# A nanobody against Escherichia coli acyl carrier protein

The starting design was a nanobody that lay against a largely helical face of its target, the acyl carrier protein of Escherichia coli.

Target sequence: MVNREIVMDYILSCLQDLVENGVEIKPDSDLVNDLGLESIKVMVLLMMLEDRFDISIPINILLDVKTPAQLMETLLPWLENK

Starting nanobody: QVQLVESGGGLVQAGGSLRLSCAASGLDTAEYVMGWFRQAPGKEREFVAAIDWEGDTEYADSVKGRFTISRDNSKNTQYLQMNSLKPEDTAVYYCAAIYEFWNPGGRRNSYWGQGTQVTVSS

Backbone model:
Amino acid sequence: MVNREIVMDYILSCLQDLVENGVEIKPDSDLVNDLGLESIKVMVLLMMLEDRFDISIPINILLDVKTPAQLMETLLPWLENK
Amino acid sequence: QVQLVESGGGLVQAGGSLRLSCAASGLDTAEYVMGWFRQAPGKEREFVAAIDWEGDTEYADSVKGRFTISRDNSKNTQYLQMNSLKPEDTAVYYCAAIYEFWNPGGRRNSYWGQGTQVTVSS
Repeated sequence: MVNREIVMDYILSCLQDLVENGVEIKPDSDLVNDLGLESIKVMVLLMMLEDRFDISIPINILLDVKTPAQLMETLLPWLENK
Repeated sequence: QVQLVESGGGLVQAGGSLRLSCAASGLDTAEYVMGWFRQAPGKEREFVAAIDWEGDTEYADSVKGRFTISRDNSKNTQYLQMNSLKPEDTAVYYCAAIYEFWNPGGRRNSYWGQGTQVTVSS
């Protein structure tokens, strides 16, 4: 019972605040092409994630992430950084 | 070191206006995405507004048309003008900044203020 579900739920919640109304958000949605997540929104997402989980992640990692599921997988190692 | 200090919060009646300020020290706001977040009691912190170094802005749907983020880099300060306030806007408002340039090695990119209370009475 890792924190995967909590991490995914928070990511989806953050995206709900950043994505336009009426757009469906799924773990396999393309962050850019399906959800319209572009540079300022990506930076806002990073602010929220670093604050919620008290972690530090390089911004360039988000540039390689395409979906919420990939973001969760990328964050998991940083959540165990203790 | 980096410090973000919010001011301008307070009590206001519904329909009223407030202007929040966030003064930065230890960083150059021209190199950061600056933003505002808010947290009501018992709720998660939520995004309100952000402005990047080119002046592009983003707003949460709940505040579009009512709130305006701006910055004055000569004063190293950003602002949130809040108009047509509603009781649902009641929260602690946090200023935040995140560095826009590549940061290898997993170092923290973001900084947060301690918050300022905004209370909107009906």

All structures and binding outcomes here were computed rather than measured. Numbering runs sequentially along each chain, not by an antibody scheme, and residues belong to the binder unless marked as the target's.

V33 in CDR1, I98 in CDR3 and framework residues F37 and F47 covered a hydrophobic patch around target M43, V44 and M47. CDR2 rested on target I40 and K41, while N109 and S110 in CDR3 hydrogen-bonded to target E50.

## CDR2 and the base of CDR3

The interaction made by the V33→T/E58→D/N109→Y variant was predicted to lose strength against the running best, then the starting design. E58 had formed a salt bridge with target K41, and N109 had bonded to target E50 and the I57 backbone. The variant could not be placed reliably, leaving the cause unresolved.

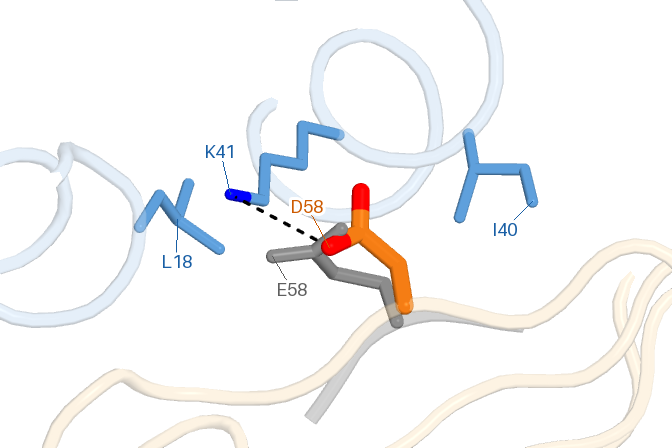
E58→D beside target L18, I40 and K41, with the old side chain gray, the new one orange and target residues blue. In every panel, a dashed line is a polar contact in that particular model; the discussion ignores those that don't recur across predictions.

Following V33→T/E58→L/G106→V, the complex showed improved predicted binding, and this variant became the running best. L58 gave up the salt bridge but still lay against target I40 and K41, suggesting that nonpolar contact sufficed there. T33 kept valine's contacts and V106 only grazed target S56, as glycine had; no single change could be credited.

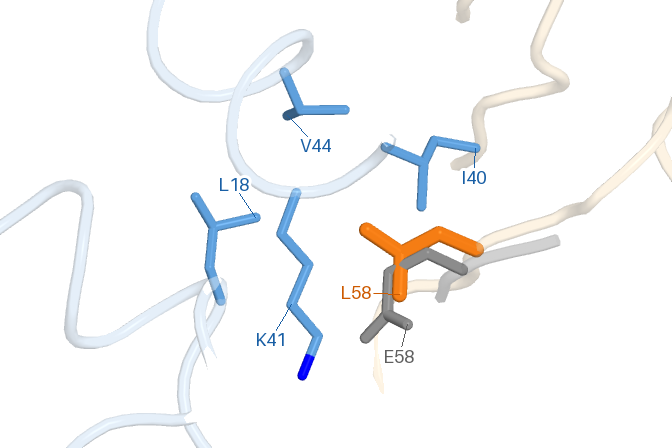
E58→L among target L18, I40, K41 and V44.

For D56→K/S110→T, the computed binding verdict was favorable, and both changes were carried forward. D56 had scarcely reached target I40, whereas K56 rested on it and formed a salt bridge with target E38. T110 kept serine's hydrogen bonds to target E50 and added packing against target M47 and E50, plausibly through its extra methyl group.

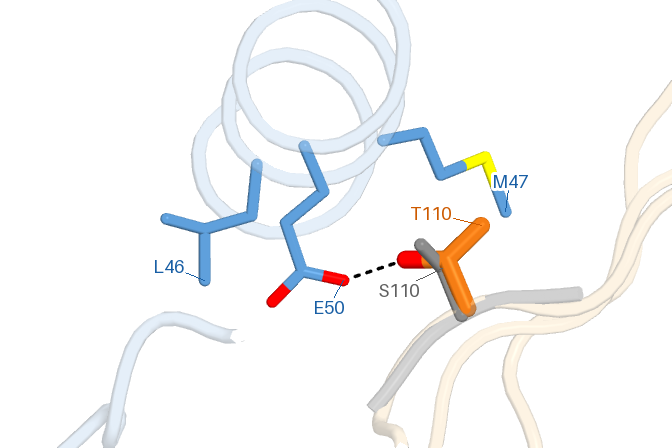
S110→T beside target L46, M47 and E50.

After D52→M/T57→F/T110→N, the binder was expected to hold the target far more loosely than the running best did. No dependable arrangement emerged. D52 had sat against target I40, T57 near it, and T110 against target M47 and E50, so larger side chains may have crowded either site.

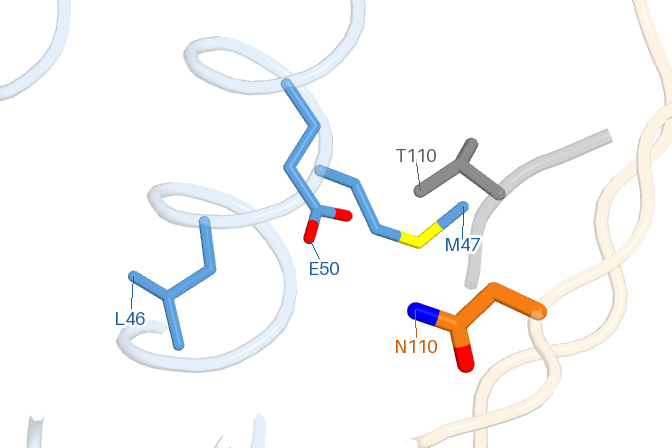
T110→N beside target L46, M47 and E50.

## The CDR3 loop and the residues around target I40

The F101→H/R108→K/N109→T variant roughly matched the running best in predicted affinity and was not kept. R108's salt bridge to target D54 gave way to K108 contacts with target M43, L46 and I59 and a backbone bond to target I57. T109, however, lost asparagine's hydrogen bonds, so gains and losses may have cancelled. Neither residue at 101 made steady contact.

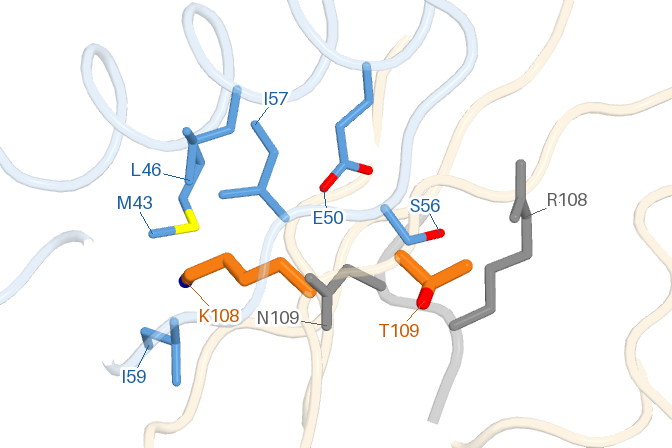
R108→K/N109→T near target M43, L46, E50, S56, I57 and I59, with the old binder laid onto the new pose.

The interaction made by I51→L/D52→L/A96→V lost much of its modelled strength against the running best. D52 had met target I40 and A96 target M47, while I51 made little contact. Added bulk at 52 or 96 was a possible cause, but there was no trustworthy structure to check.

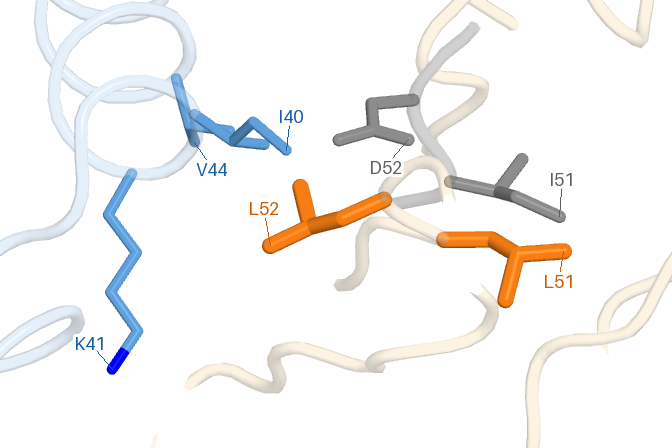
I51→L/D52→L near target I40, K41 and V44.

Following W102→Y/N109→T, predicted binding was essentially unchanged, and the running best stood. Y102 kept tryptophan's contact with target I59 but lost target N60. T109 replaced the bonds to target E50 and I57 with one to target S56, suggesting that a small polar residue could find another partner here.

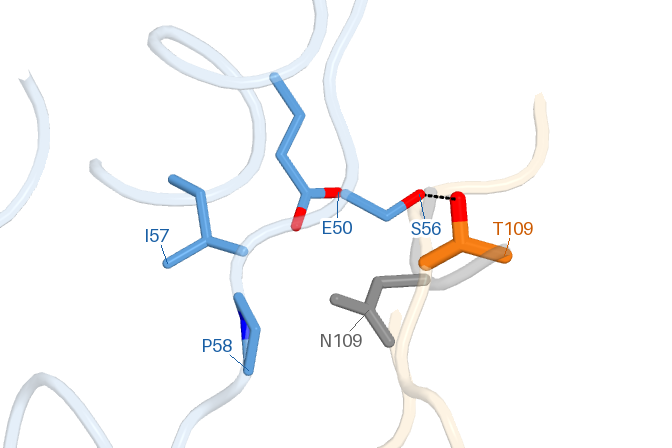
N109→T beside target E50, S56, I57 and P58.

For R108→K/N109→T, the computed verdict was neutral, and the pair was set aside. K108 again traded the salt bridge for target M43, L46 and I59, while T109 lost the hydrogen bonds. The same pair had behaved alike with F101→H, so histidine apparently added little in that setting.

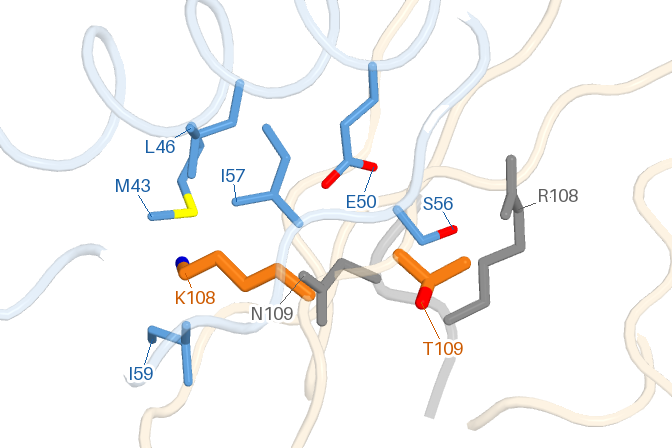
R108→K/N109→T among target M43, L46, E50, S56, I57 and I59, with the old binder superposed on the new pose.

After M34→P/D52→M, the binder was predicted to grip far more loosely than the running best. It found no convincing placement. M34 had only brushed target M47, but proline could have distorted the strand beneath CDR1; alternatively, methionine may have fitted poorly where D52 met target I40.

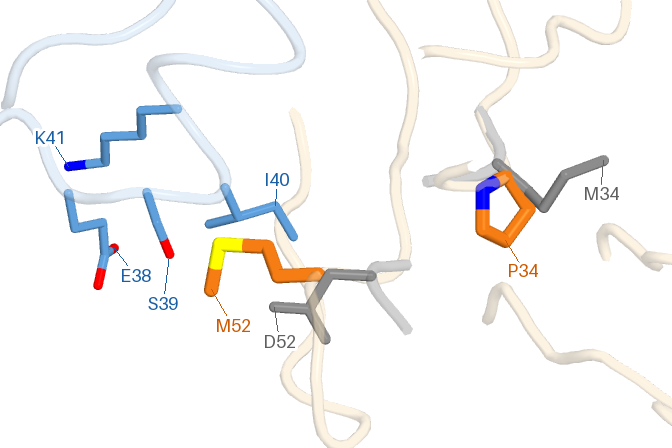
M34→P/D52→M with target E38, S39, I40 and K41, the variant laid onto the earlier design's pose.

## The methionine patch and its polar borders

The G35→I/I98→T variant suffered a large loss of predicted affinity. I35 gained packing against target M47, but T98 lost isoleucine's contact with target L46. T33 also left target M43, and T110 lost its backbone bond to target E50. Bulk at 35, a more polar residue at 98, or both may have unsettled the central fit.

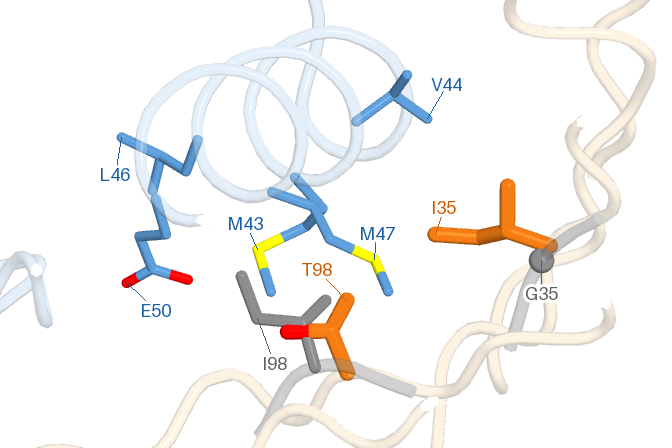
G35→I/I98→T against target M43, V44, L46, M47 and E50.

The interaction made by K56→S/W102→Y/N109→Y was computed to be weaker than that of the running best. S56 lost the salt bridge to target E38, Y102 lost target N60, and Y109 skimmed the surface without asparagine's hydrogen bonds. Since W102→Y had appeared in a neutral variant, the lost polar contacts were the likelier cause.

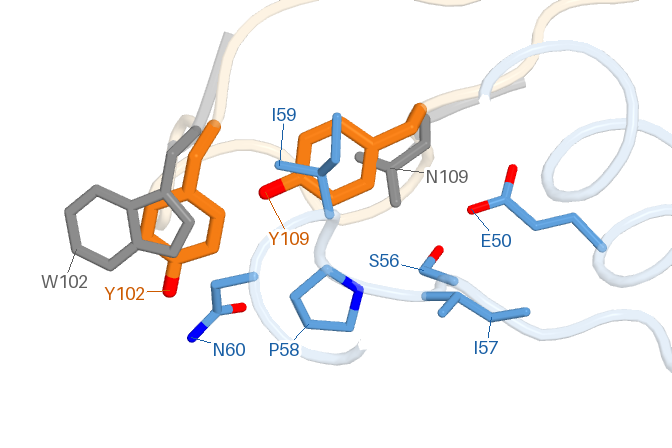
W102→Y/N109→Y along target E50, S56, I57, P58, I59 and N60.

Following L58→D/N109→W/T110→K, the complex showed severely impaired predicted binding. Its geometry was too uncertain to assign contacts. Aspartate removed a nonpolar partner for target I40 and K41, while tryptophan and lysine may have been too large to reproduce the close hydrogen bonds to target E50, despite lysine's complementary charge.

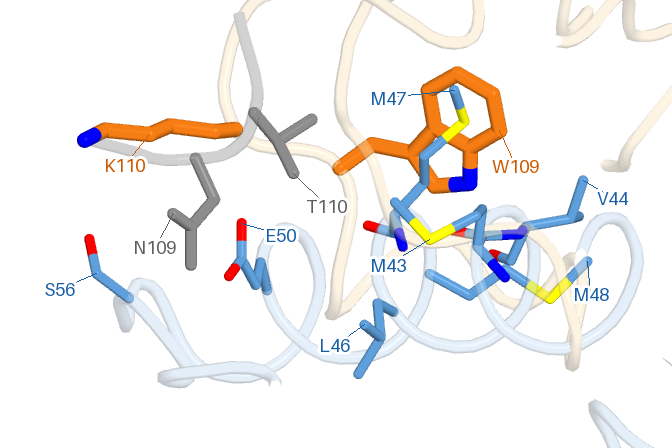
N109→W/T110→K near target M47, E50 and S56, with the variant laid onto the earlier design's pose.

After K56→I/T110→I, the modelled binder held on more loosely than the running best. I56 lost the salt bridge to target E38. I110 still lay against target M47 and E50 but made neither hydrogen bond, suggesting that hydrophobic surface could not replace the polar pairings at one or both sites.

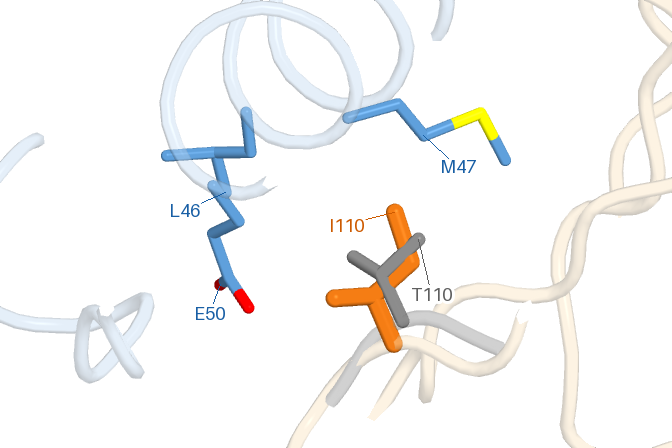
T110→I beside target L46, M47 and E50.

The I98→L/W102→I variant was about level with the running best in predicted affinity and was not adopted. Like isoleucine, L98 covered target M43, L46 and M47. I102 kept target N60 but lost target I59, consistent with a tolerant position at the rim.

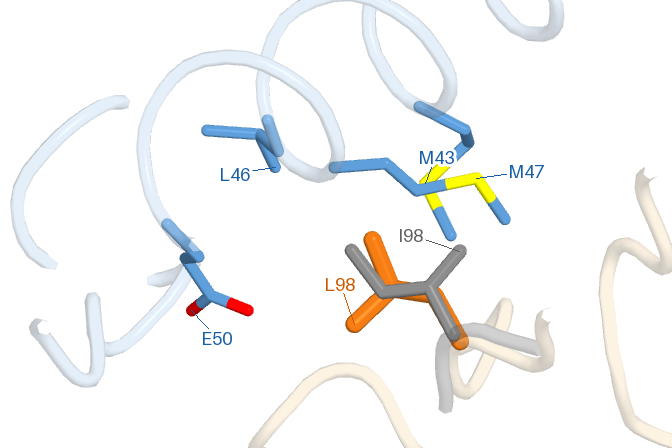
I98→L against target M43, L46, M47 and E50.

## CDR1 and the contacts near target S56

The interaction made by T33→I/D52→M/N109→Y was predicted to be far weaker than that of the running best. The replaced residues had touched the target's methionine patch, I40 and E50, respectively. No reliable complex showed what took their place, though D52→M and N109→Y had each featured in earlier losses.

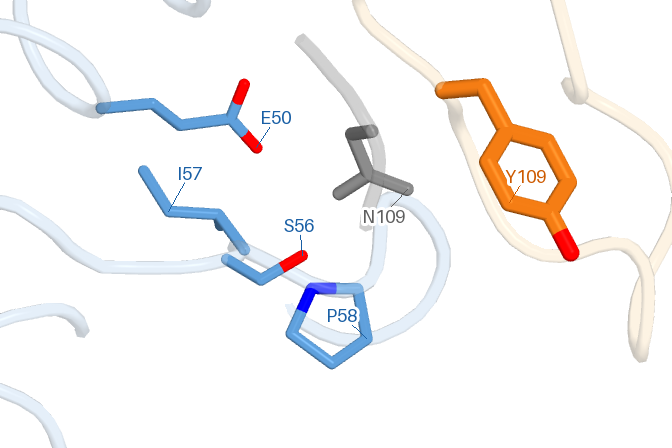
N109→Y beside target E50, S56, I57 and P58.

Following F101→H/R108→K, the complex showed improved predicted binding, and both changes were kept. H101 came just within reach of target I59, while K108 lost arginine's salt bridge to target D54 and only grazed target S56. These contacts did not explain the gain. The same pair had been neutral alongside N109→T, so the benefit appeared to depend on retaining N109.

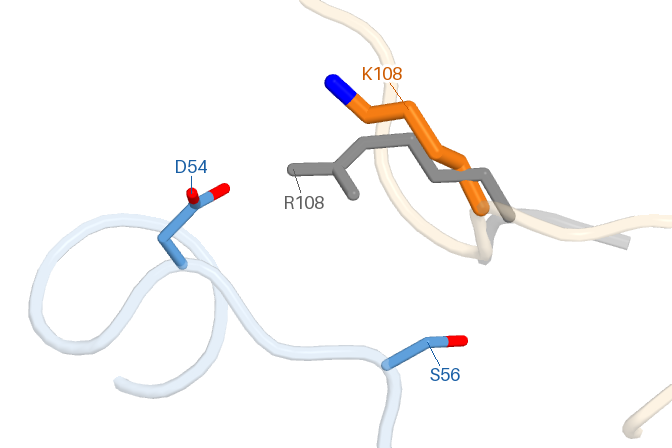
R108→K near target D54 and S56.

## The interface as a whole

The overall best design carried V33→T/D56→K/E58→L/F101→H/G106→V/R108→K/S110→T. Its predicted binding was far better than the starting design's, with moderate confidence in the modelled interface.

Final nanobody: QVQLVESGGGLVQAGGSLRLSCAASGLDTAEYTMGWFRQAPGKEREFVAAIDWEGKTLYADSVKGRFTISRDNSKNTQYLQMNSLKPEDTAVYYCAAIYEHWNPGVRKNTYWGQGTQVTVSS

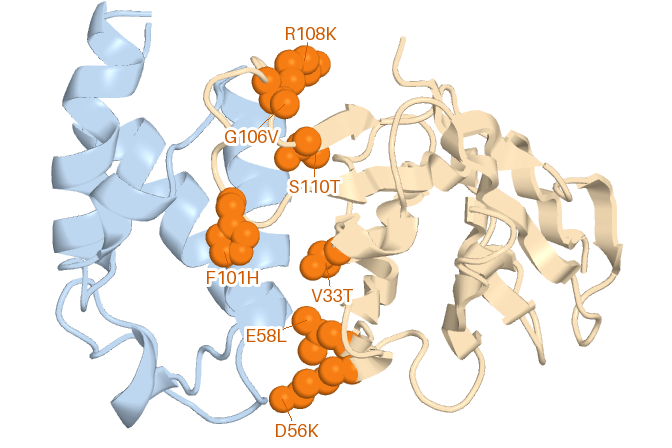
The whole final complex, with the target pale blue, the binder pale orange and side chains that differ from the start as orange spheres.

The predictions favored a hydrophobic centre with matched polar borders. At the centre, isoleucine or leucine at 98 covered target M43, L46 and M47, beside the unvaried F37 and F47. On one border, the preferred design set K56 against target E38 and L58 against target I40 and K41. On the other, compact hydrogen-bonding residues, N109 and T110, engaged target E50, and R45 paired with target D51. Position 102 tolerated other hydrophobic side chains, and H101 with K108 was favored when N109 remained.

The predictions disfavored hydrophobic replacements for D52, aspartate at 58, aromatics at 109, and loss of the charge at 56 or the hydroxyl at 110. Proline at 34, bulk at 35 or 96 and threonine at 98 also accompanied large losses. Each of these warnings came from combined changes, so those that recurred deserve the most weight.